Nanobody replacements against a Ferrimonas methyltransferase

The target is a type 11 methyltransferase from Ferrimonas, possibly a single domain of it. Its site combines largely hydrophobic strands with a neighboring helix and loops.

Target sequence: MSEAVAECFGRAAAGYDQHATLQRRAAERLLQQARPAAQWLDLGTGTGYVARGLPAQQVLALDLALPMLQQAQCLGTPNPVCGDITALPVQASSVDGIAANLSLQWCRPLSETLPKLAKVIRPGGQLLATLPLAHTFPELQPLAQQGVLACNRFADEAGLSQVLSQSGWAEWQLTPFTEVVHFADVRTLLAHFKATGAHHSAQRQAGLRGRAWWRRLNDHLNQHRQAQGIPLTWQLVLVEATR

Starting nanobody: QVQLVESGGGSVQAGGSLRLSCAASGNISSIKTVGWFRQAPGKEREGVAALLISFGYPYYADSVKGRFTVSLDNAKNTVYLQMNSLKPEDTALYYCAALIKNGSINLLNEELYDYWGQGTQVTVSA

Structure prediction before any mutation:
């Protein structure tokens, strides 16, 4: 870690966690597919990891979270701008590429988002996105079936292909990949789960009757414990689309 | 070195429209962002709008969203501020400014800007 990067995170009291590691692994898969081009848009740039790695003459790095953008600026991210990725004031056919690393799942339905992105990209331009798939978190599946947890619904590969086919994309490729993250305890696993926005809270009752709920959750997840800790499996997809 | 000249100011009745121009000369290829600022008598200068040149990406203060539009004419090296539905509180000396560095989070922060025009007066009467 460079001295500048350590100093920046030290002042924000930010720690290095499994969330940041997951996002970097996904970003590296995305970046391997990025082709050199003049103008890239990085949607949901966070601390700017993808934006800084894109093979671009110019990058516009968008996020809604001002604290994340402040860190991105500190790290030297080009053109960090606070903006709503669901309401882009960007001209049609004005960028060569769009990158979205674990960020589009927070937007409106992909059936609304993907056509808008196709209009912004020039013909022949690239969309690179990483997204969770419907079967992500197999460790949580039994708890979700029992109503103990509520997870956000994600598309499967067929659903993504259907949306892309109806959204103005000429070609696409979906490359699934798996990332396993390990936690020392269930508390840190749930904090990670919540921080990624994959959690769909139906837990108003849990605050009132938390001990039995907590015990079931804790016992179930610890059944999966390995030497590295309690696993949480991300089933992800790299979306490569061409306009 | 960049030089900026504003024009298009004047007096209008409330509800009227004006278009300000910011003509750039000198090392114009270095300009990354053009900002519009205004200063009413006795008040601090405040950011109104900005345009990130290479992306055509506009940014507006909440007080002017929906009424003002920023745009670029590359052939004339001129940025426009179209001001519609003008109100008496829009009365101010309007400045354009150029930022020659990569953009920052808050493009309406006057401290970011490297070069400034001399200003053009806009007066909106009731």
């Amino acid at each position: 870690m460079s001295e500048a990067v350590a100093e920046c995170f030290g002042r924000a009291a930010a720690g290095y966690d499994q969330h940041a590691t997951l996002q970097r692994r996904a970003a590296e898969r995305l970046l391997q597919q990025a082709r050199p081009a003049a103008q890239w848009l990085d949607l949901g740039t966070g601390t700017g990891y993808v934006a800084r790695g894109l093979p671009a003459q110019q990058v516009l790095a968008l996020d809604l979270a001002l604290p994340m953008l402040q860190q991105a600026q500190c790290l030297g991210t080009p053109n960090p701008v606070c903006g709503d990725i669901t309401a882009l004031p960007v001209q049609a056919s004005s960028v060569d590429g769009i990158a979205a690393n674990l960020s589009l799942q927070w937007c409106r339905p992909l059936s609304e988002t993907l056509p808008k992105l196709a209009k912004v990209i020039r013909p022949g331009g690239q969309l690179l996105a990483t997204l969770p798939l419907a079967h992500t978190f197999p460790e949580l599946q039994p708890l979700a079936q029992q109503g103990v947890l509520a997870c956000n619904r994600f598309a499967d590969e067929a659903g993504l292909s259907q949306v892309l086919s109806q959204s103005g994309w000429a070609e696409w490729q979906l490359t699934p990949f798996t990332e396993v993250v390990h936690f020392a305890d269930v508390r840190t696993l749930l904090a990670h789960f919540k921080a990624t926005g994959a959690h769909h809270s139906a837990q108003r009752q849990a605050g009132l009757r938390g001990r039995a709920w907590w015990r079931r959750l804790n016992d179930h997840l610890n059944q999966h414990r390995q030497a590295q800790g309690i696993p949480l499996t991300w089933q992800l997809v790299l979306v490569e689309a061409t306009r | 070195q960049v030089q900026l000249v504003e024009s298009g100011g004047g007096s209008v009745q409330a509800g009227g429209s004006l278009r300000l121009s910011c003509a750039a000369s000198g090392n114009i290829s270095s300009i990354k962002t053009v900002g519009w600022f205004r200063q009413a008598p006795g008040k601090e200068r405040e950011g109104v709008a900005a345009l990130l040149i290479s992306f055509g990406y506009p940014y507006y203060a909440d007080s002017v969203k929906g009424r003002f539009t920023v745009s670029l004419d590359n052939a004339k090296n001129t940025v426009y501020l179209q001001m519609n539905s003008l109100k008496p509180e829009d009365t101010a000396l309007y400045y354009c400014a150029a930022l020659i560095k990569n953009g920052s989070i808050n493009l309406l922060n006057e401290e970011l800007y490297d070069y400034w025009g001399q200003g053009t007066q806009v007066t909106v009467s009731a």

All structures and binding outcomes here are computational estimates, and none has been measured. Numbering runs sequentially along each chain, without an antibody scheme.

At the start, the binder's CDR2 loop sets F55 and Y57 around target L60, while I105 in CDR3 lies against the target helix at L66, L69, Q70 and Q73. Each variant is built from and compared with the parent, the best design so far.

1. Does the I105→P variant bind the target better or worse than the parent? Prediction: Better; modelled binding improves. Proline keeps contact with target L69, gives up isoleucine's other helix contacts, and forms a backbone hydrogen bond with target C82 instead of P80. Binder F55 gains target L41, while binder Y59 and L107 take over from Y57 at target V81. The ring may hold CDR3 in a favorable shape. P105 is carried forward.

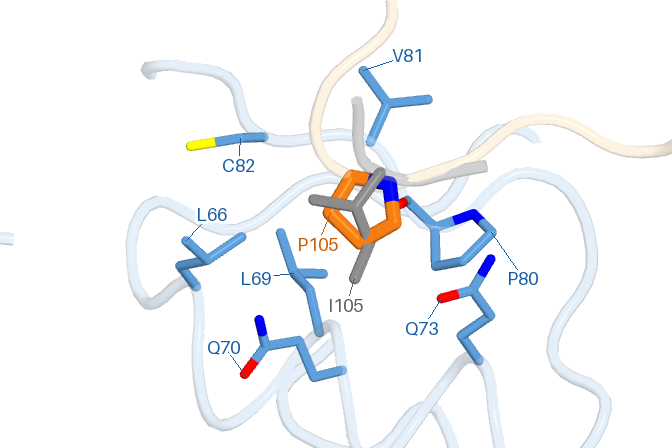
I105→P, with the old side chain gray, the new one orange, and target residues including L69, P80 and C82 blue. In every panel, a dashed line is a polar contact in that particular model; the text goes by what most predictions agree on, which may be fewer bonds.

2. Compared with the parent, does F55→L with L107→G improve binding? Prediction: No, computed binding declines sharply. In the parent, binder F55 nestles among target residues including L41, V59, L60 and V95, and binder L107 rests on target V81. The variant cannot be placed reliably on the target. Both replacements remove hydrophobic surface, so either could be responsible.

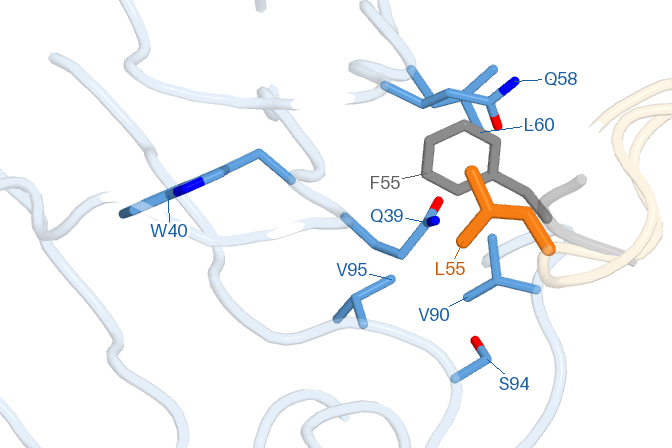
F55→L beside target Q39, L60 and V95.

3. Does the variant with Y57→R and G103→I bind more tightly than the parent? Prediction: No; binding is expected to be far weaker. Binder Y57 had covered target L60, L62, P89 and V90, and the G103 backbone had hydrogen-bonded to target N79. No dependable bound structure emerges. A charge on that nonpolar patch and branching in CDR3 are both plausible costs.

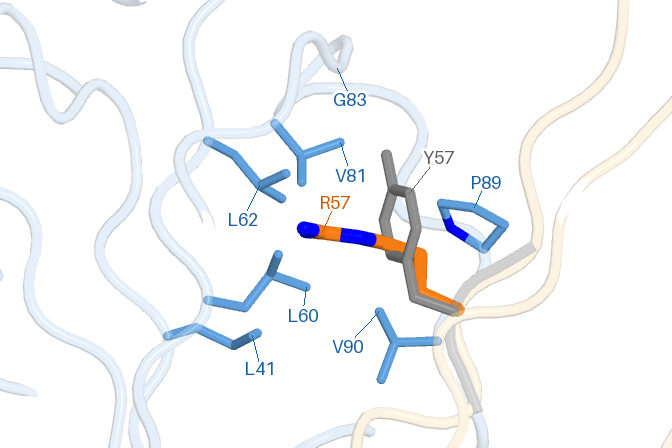
Y57→R overlaid on the parent's pose, near target L60, L62, P89 and V90.

4. Is binding better or worse with N102→L and P105→L? Prediction: Much worse; modelled binding drops steeply. Binder N102 had touched target P78 and hydrogen-bonded to the backbone of T77 and N79, bonds a leucine side chain cannot make. Replacing P105 also removes a backbone restraint. The new contacts are uncertain, and the two effects cannot be separated.

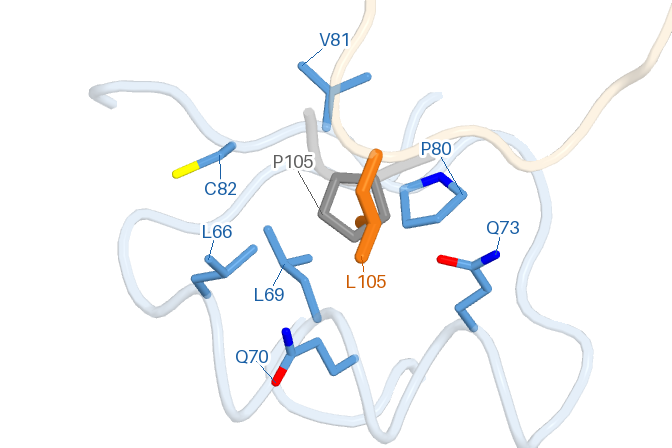
P105→L beside target L69, Q73 and C82.

5. Do L52→I, S54→A and L107→Y together improve on the parent? Prediction: Yes, computed binding improves. Binder Y107 keeps leucine's contact with target V81, leans on P80 and hydrogen-bonds to its backbone. Binder A54 retains the backbone bond to target Q39 and trades serine's bond to Q58 for packing. Binder L52 had rested on target N79, whereas I52 only grazes L60, N79 and V81. The backbone bonds from binder G103 and P105 disappear. Tyrosine's ring and hydroxyl may compensate, but no replacement is isolated. All three are carried forward.

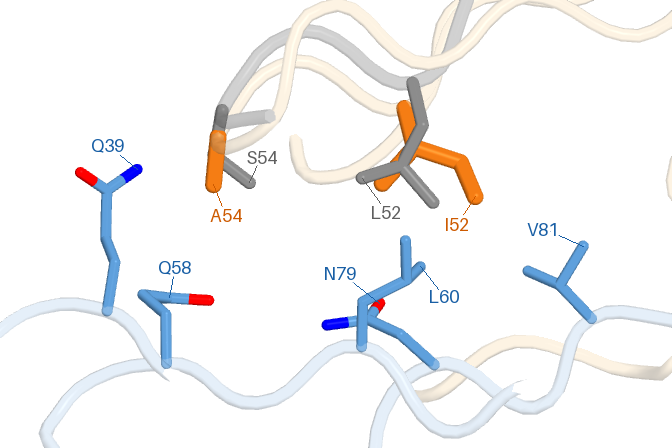
S54→A and L52→I near target Q39, Q58, L60 and N79.

6. Does F55→W with Y57→E give tighter binding than the parent? Prediction: No; expected binding is much weaker. The parent's F55 and Y57 cover the hydrophobic surface around target L60, and the variant has no trustworthy placement. Tryptophan may be too bulky, or glutamate may be costly to bury among nonpolar side chains.

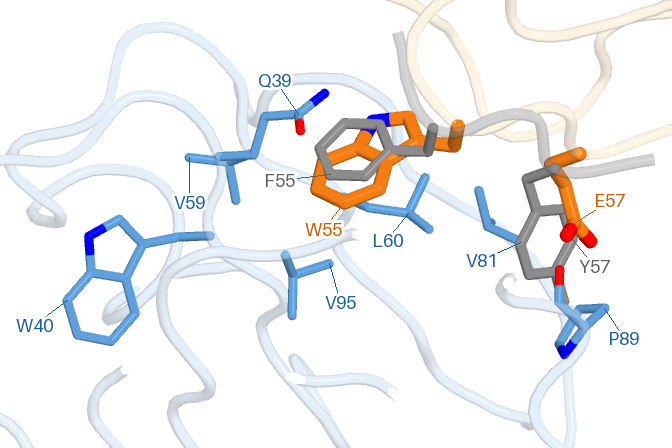
F55→W and Y57→E beside target W40, L60, P89 and V95.

7. Does the I52→T variant bind better or worse than the parent? Prediction: Far worse; modelled binding drops heavily. Binder I52 only brushes target L60, N79 and V81, and threonine makes no consistent contact. Binder N102 also loses its bonds to the target backbone at T77 and N79. Isoleucine's light contacts hardly explain so large a loss; its hydrophobic bulk may help position the binding loops.

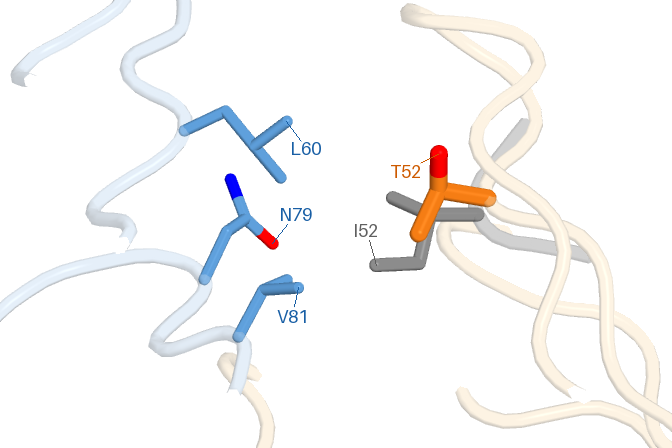
I52→T near target L60, N79 and V81.

8. Does combining F55→A, Y57→S and G103→P improve binding? Prediction: No, computed binding declines greatly. The variant strips away the rings that flank target L60 and stiffens CDR3 where glycine had skimmed target Q73 and P80. Its bound arrangement is unresolved. Lost hydrophobic coverage is a likely cause, though proline may contribute.

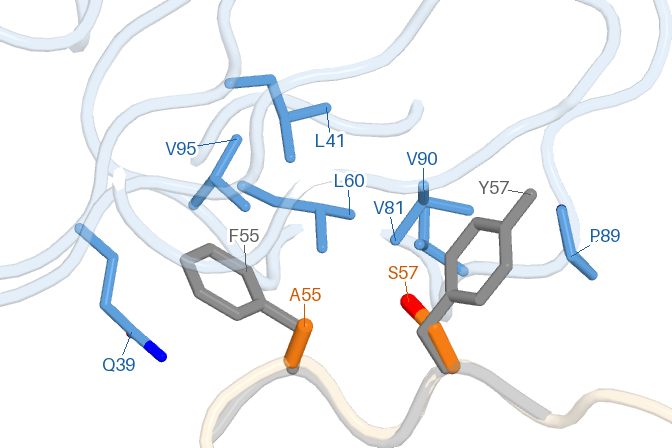
F55→A and Y57→S overlaid on the parent's pose, near target L41, L60, P89 and V95.

9. Does the variant with G56→R and Y59→Q bind more tightly than the parent? Prediction: Yes, it is expected to bind more tightly. Binder R56 keeps glycine's faint contact with target P89 and just reaches Q91. Binder Y59 had sat against target V81, whereas Q59 only skirts V81 and C82. Polar side chains may suit these peripheral positions, but the contacts do not explain the gain. Both are carried forward.

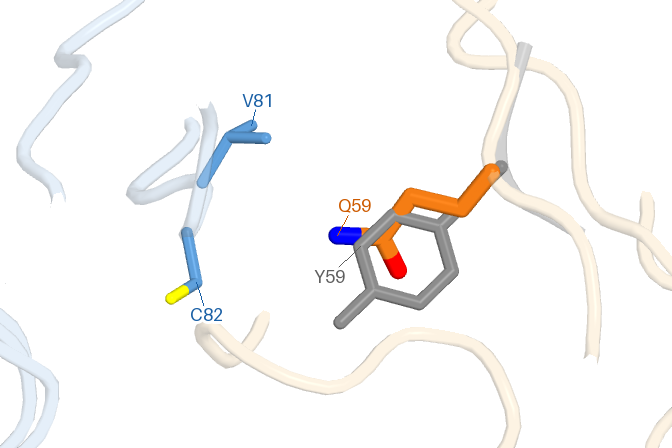
Y59→Q beside target V81 and C82.

10. Is binding better or worse with A54→Q and R56→F? Prediction: Worse; modelled binding drops. Binder Q54 meets target Q39 and Q58 as alanine did, and F56 lies more firmly against target Q91 than arginine did. However, binder F55, between the replacements, loses target W40. Either new neighbor might disturb its seating.

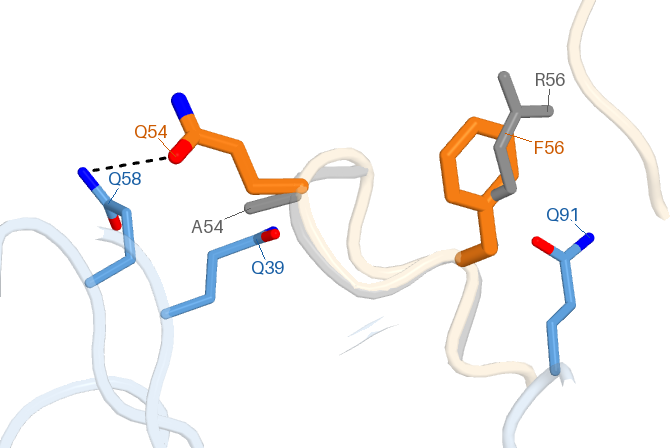
A54→Q and R56→F near target Q39, Q58 and Q91.

11. Compared with the parent, does A54→R improve binding? Prediction: No, computed binding declines sharply. Arginine preserves alanine's backbone bond to target Q39 and its contact with Q58. The losses appear in CDR3, where binder N102 leaves target P78 and binder P105 leaves target P80. A long, charged side chain may shift how the nanobody sits, although the local contacts reveal no cause.

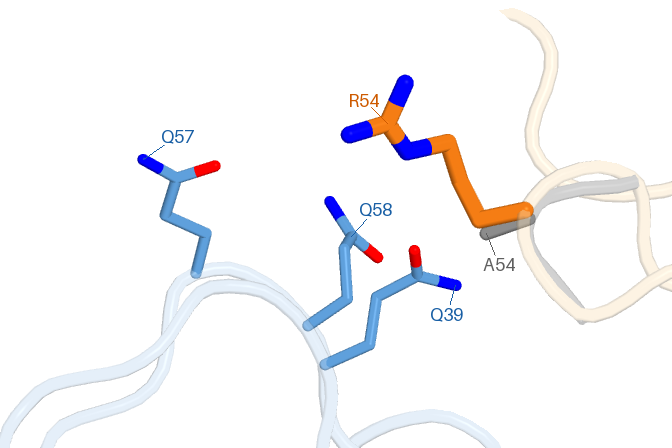
A54→R beside target Q39, Q57 and Q58.

12. Does F55→L with G103→L bind more tightly than the parent? Prediction: No; expected binding is far weaker. Binder F55 had fitted among target Q39, W40, L41, Q58, V59, L60 and V95, while G103 lay lightly against target Q73 and P80. The variant yields no reliable complex. As in variant 2, leucine may be a poor substitute for the flat ring, though again it comes with another replacement.

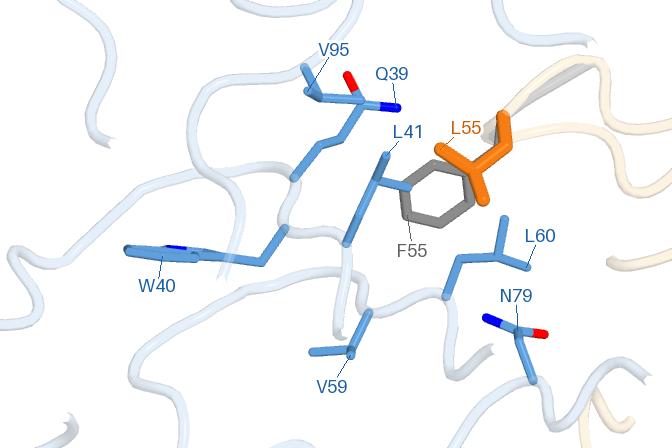
F55→L overlaid on the parent's pose, near target W40, L41, L60 and V95.

13. Does the variant with Y57→F, G103→L and S104→F bind better or worse? Prediction: Much worse; modelled binding drops steeply. Binder F57 keeps tyrosine's partners, L103 stays marginal at target Q73 and P80, and F104 grazes only Q73 where serine also reached P80. Binder R56 settles onto target Q91, but F55 loses target W40, and N102 loses target P78 and its bond to N79. Added bulk in CDR3 or the missing hydroxyl could be responsible.

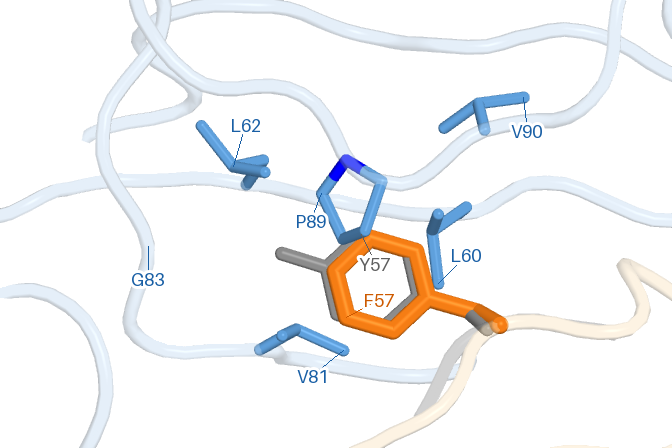
Y57→F among target L60, L62, V81, P89 and V90.

14. Does the reversal P105→I improve on the present parent? Prediction: No, computed binding declines greatly. Isoleucine still meets target L66, L69 and Q73, gaining Q70 but losing P80. Binder N102 loses its hold on target T77, P78 and N79. Together with variant 1, this suggests that proline matters more for shaping CDR3 than for covering the helix.

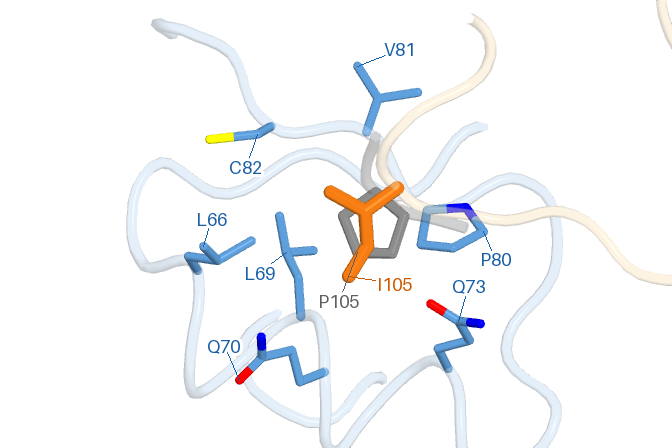
P105→I beside target L66, L69, Q70, Q73 and P80.

15. Does G103→L alone give tighter binding than the parent? Prediction: No; expected binding is weaker. Leucine adds only a glancing contact with target T77 to glycine's light touches on Q73 and P80. Binder N102 shifts toward target N79 and away from T77 and P78, and F55 loses target W40. Glycine's small size or flexibility probably suits this loop. The loss is milder than in variants 12 and 13, suggesting that their other replacements add harm.

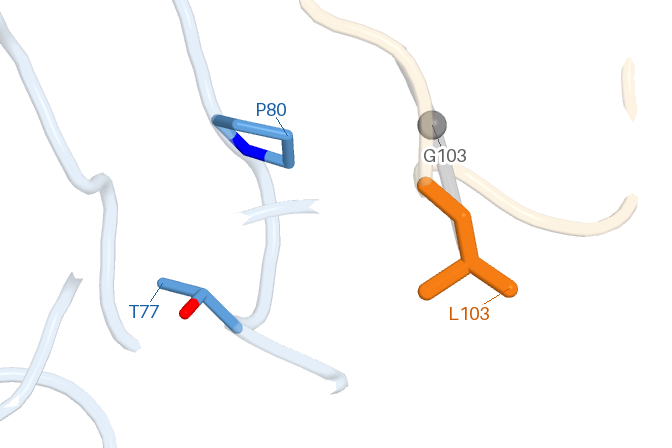
G103→L near target T77 and P80.

16. Is binding better or worse with Y57→L and Q59→Y? Prediction: Worse; modelled binding drops. Binder L57 keeps target L60 and V81 but no longer reaches L62, P89 or V90. Binder Y59, like glutamine, only brushes target V81 and C82. Binder F55 loses target W40 and L41, and N102 swaps its bond to target T77 for one to G76. Leucine's shorter reach is a plausible cause, though it is not isolated.

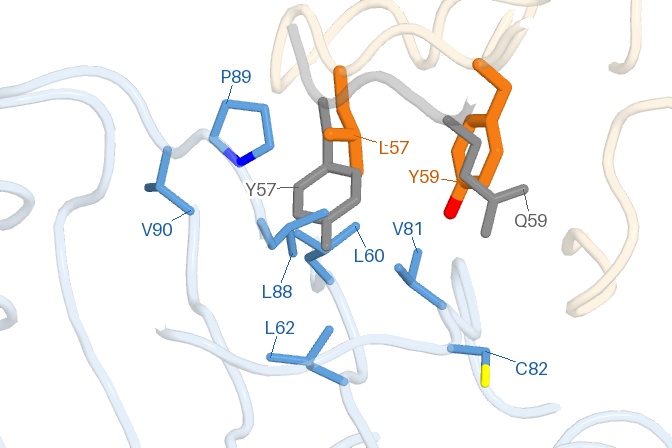
Y57→L and Q59→Y near target L60, V81, C82 and P89.

The best design overall is variant 9, which carries L52→I, S54→A, G56→R, Y59→Q, I105→P and L107→Y. It is predicted to bind far better than the starting nanobody, and its interface is modelled with confidence.

Final nanobody: QVQLVESGGGSVQAGGSLRLSCAASGNISSIKTVGWFRQAPGKEREGVAALIIAFRYPQYADSVKGRFTVSLDNAKNTVYLQMNSLKPEDTALYYCAALIKNGSPNYLNEELYDYWGQGTQVTVSA

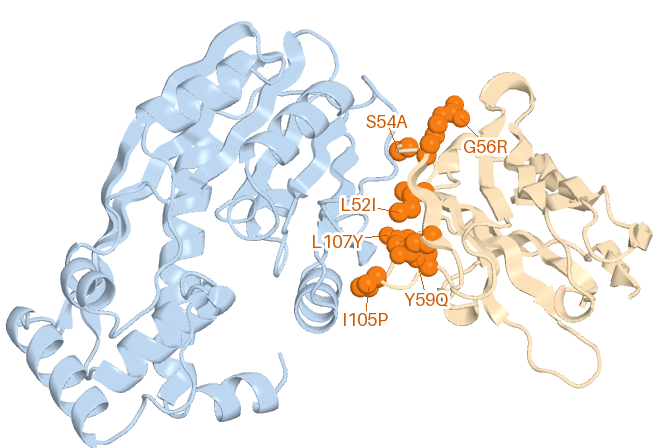
The whole final complex, with the target pale blue, the binder pale orange and side chains that differ from the start as orange spheres.

What does this target want from a binder? In CDR2, the predictions favor aromatic coverage of its hydrophobic surface: binder F55 against target W40, L41, L60 and V95, and Y57 across target L60, L62, V81, P89 and V90, with binder P58 also on P89. They favor hydrophobic I52 and small A54 alongside. Polar R56 and Q59 help as a pair at the edge.

In CDR3, the predictions favor hydrogen bonds to the target backbone, from binder N102 to T77 and N79 and from binder Y107 to P80, with glycine at 103 and proline at 105 against the helix.

They disfavor threonine at binder position 52, arginine at 54, leucine at 103 and isoleucine at 105, each tried alone. Every variant that replaces F55 or Y57 also loses predicted binding, though always alongside other changes. Keeping a residue's own contacts is not enough, since several poorer variants do so while loosening F55 or N102 elsewhere.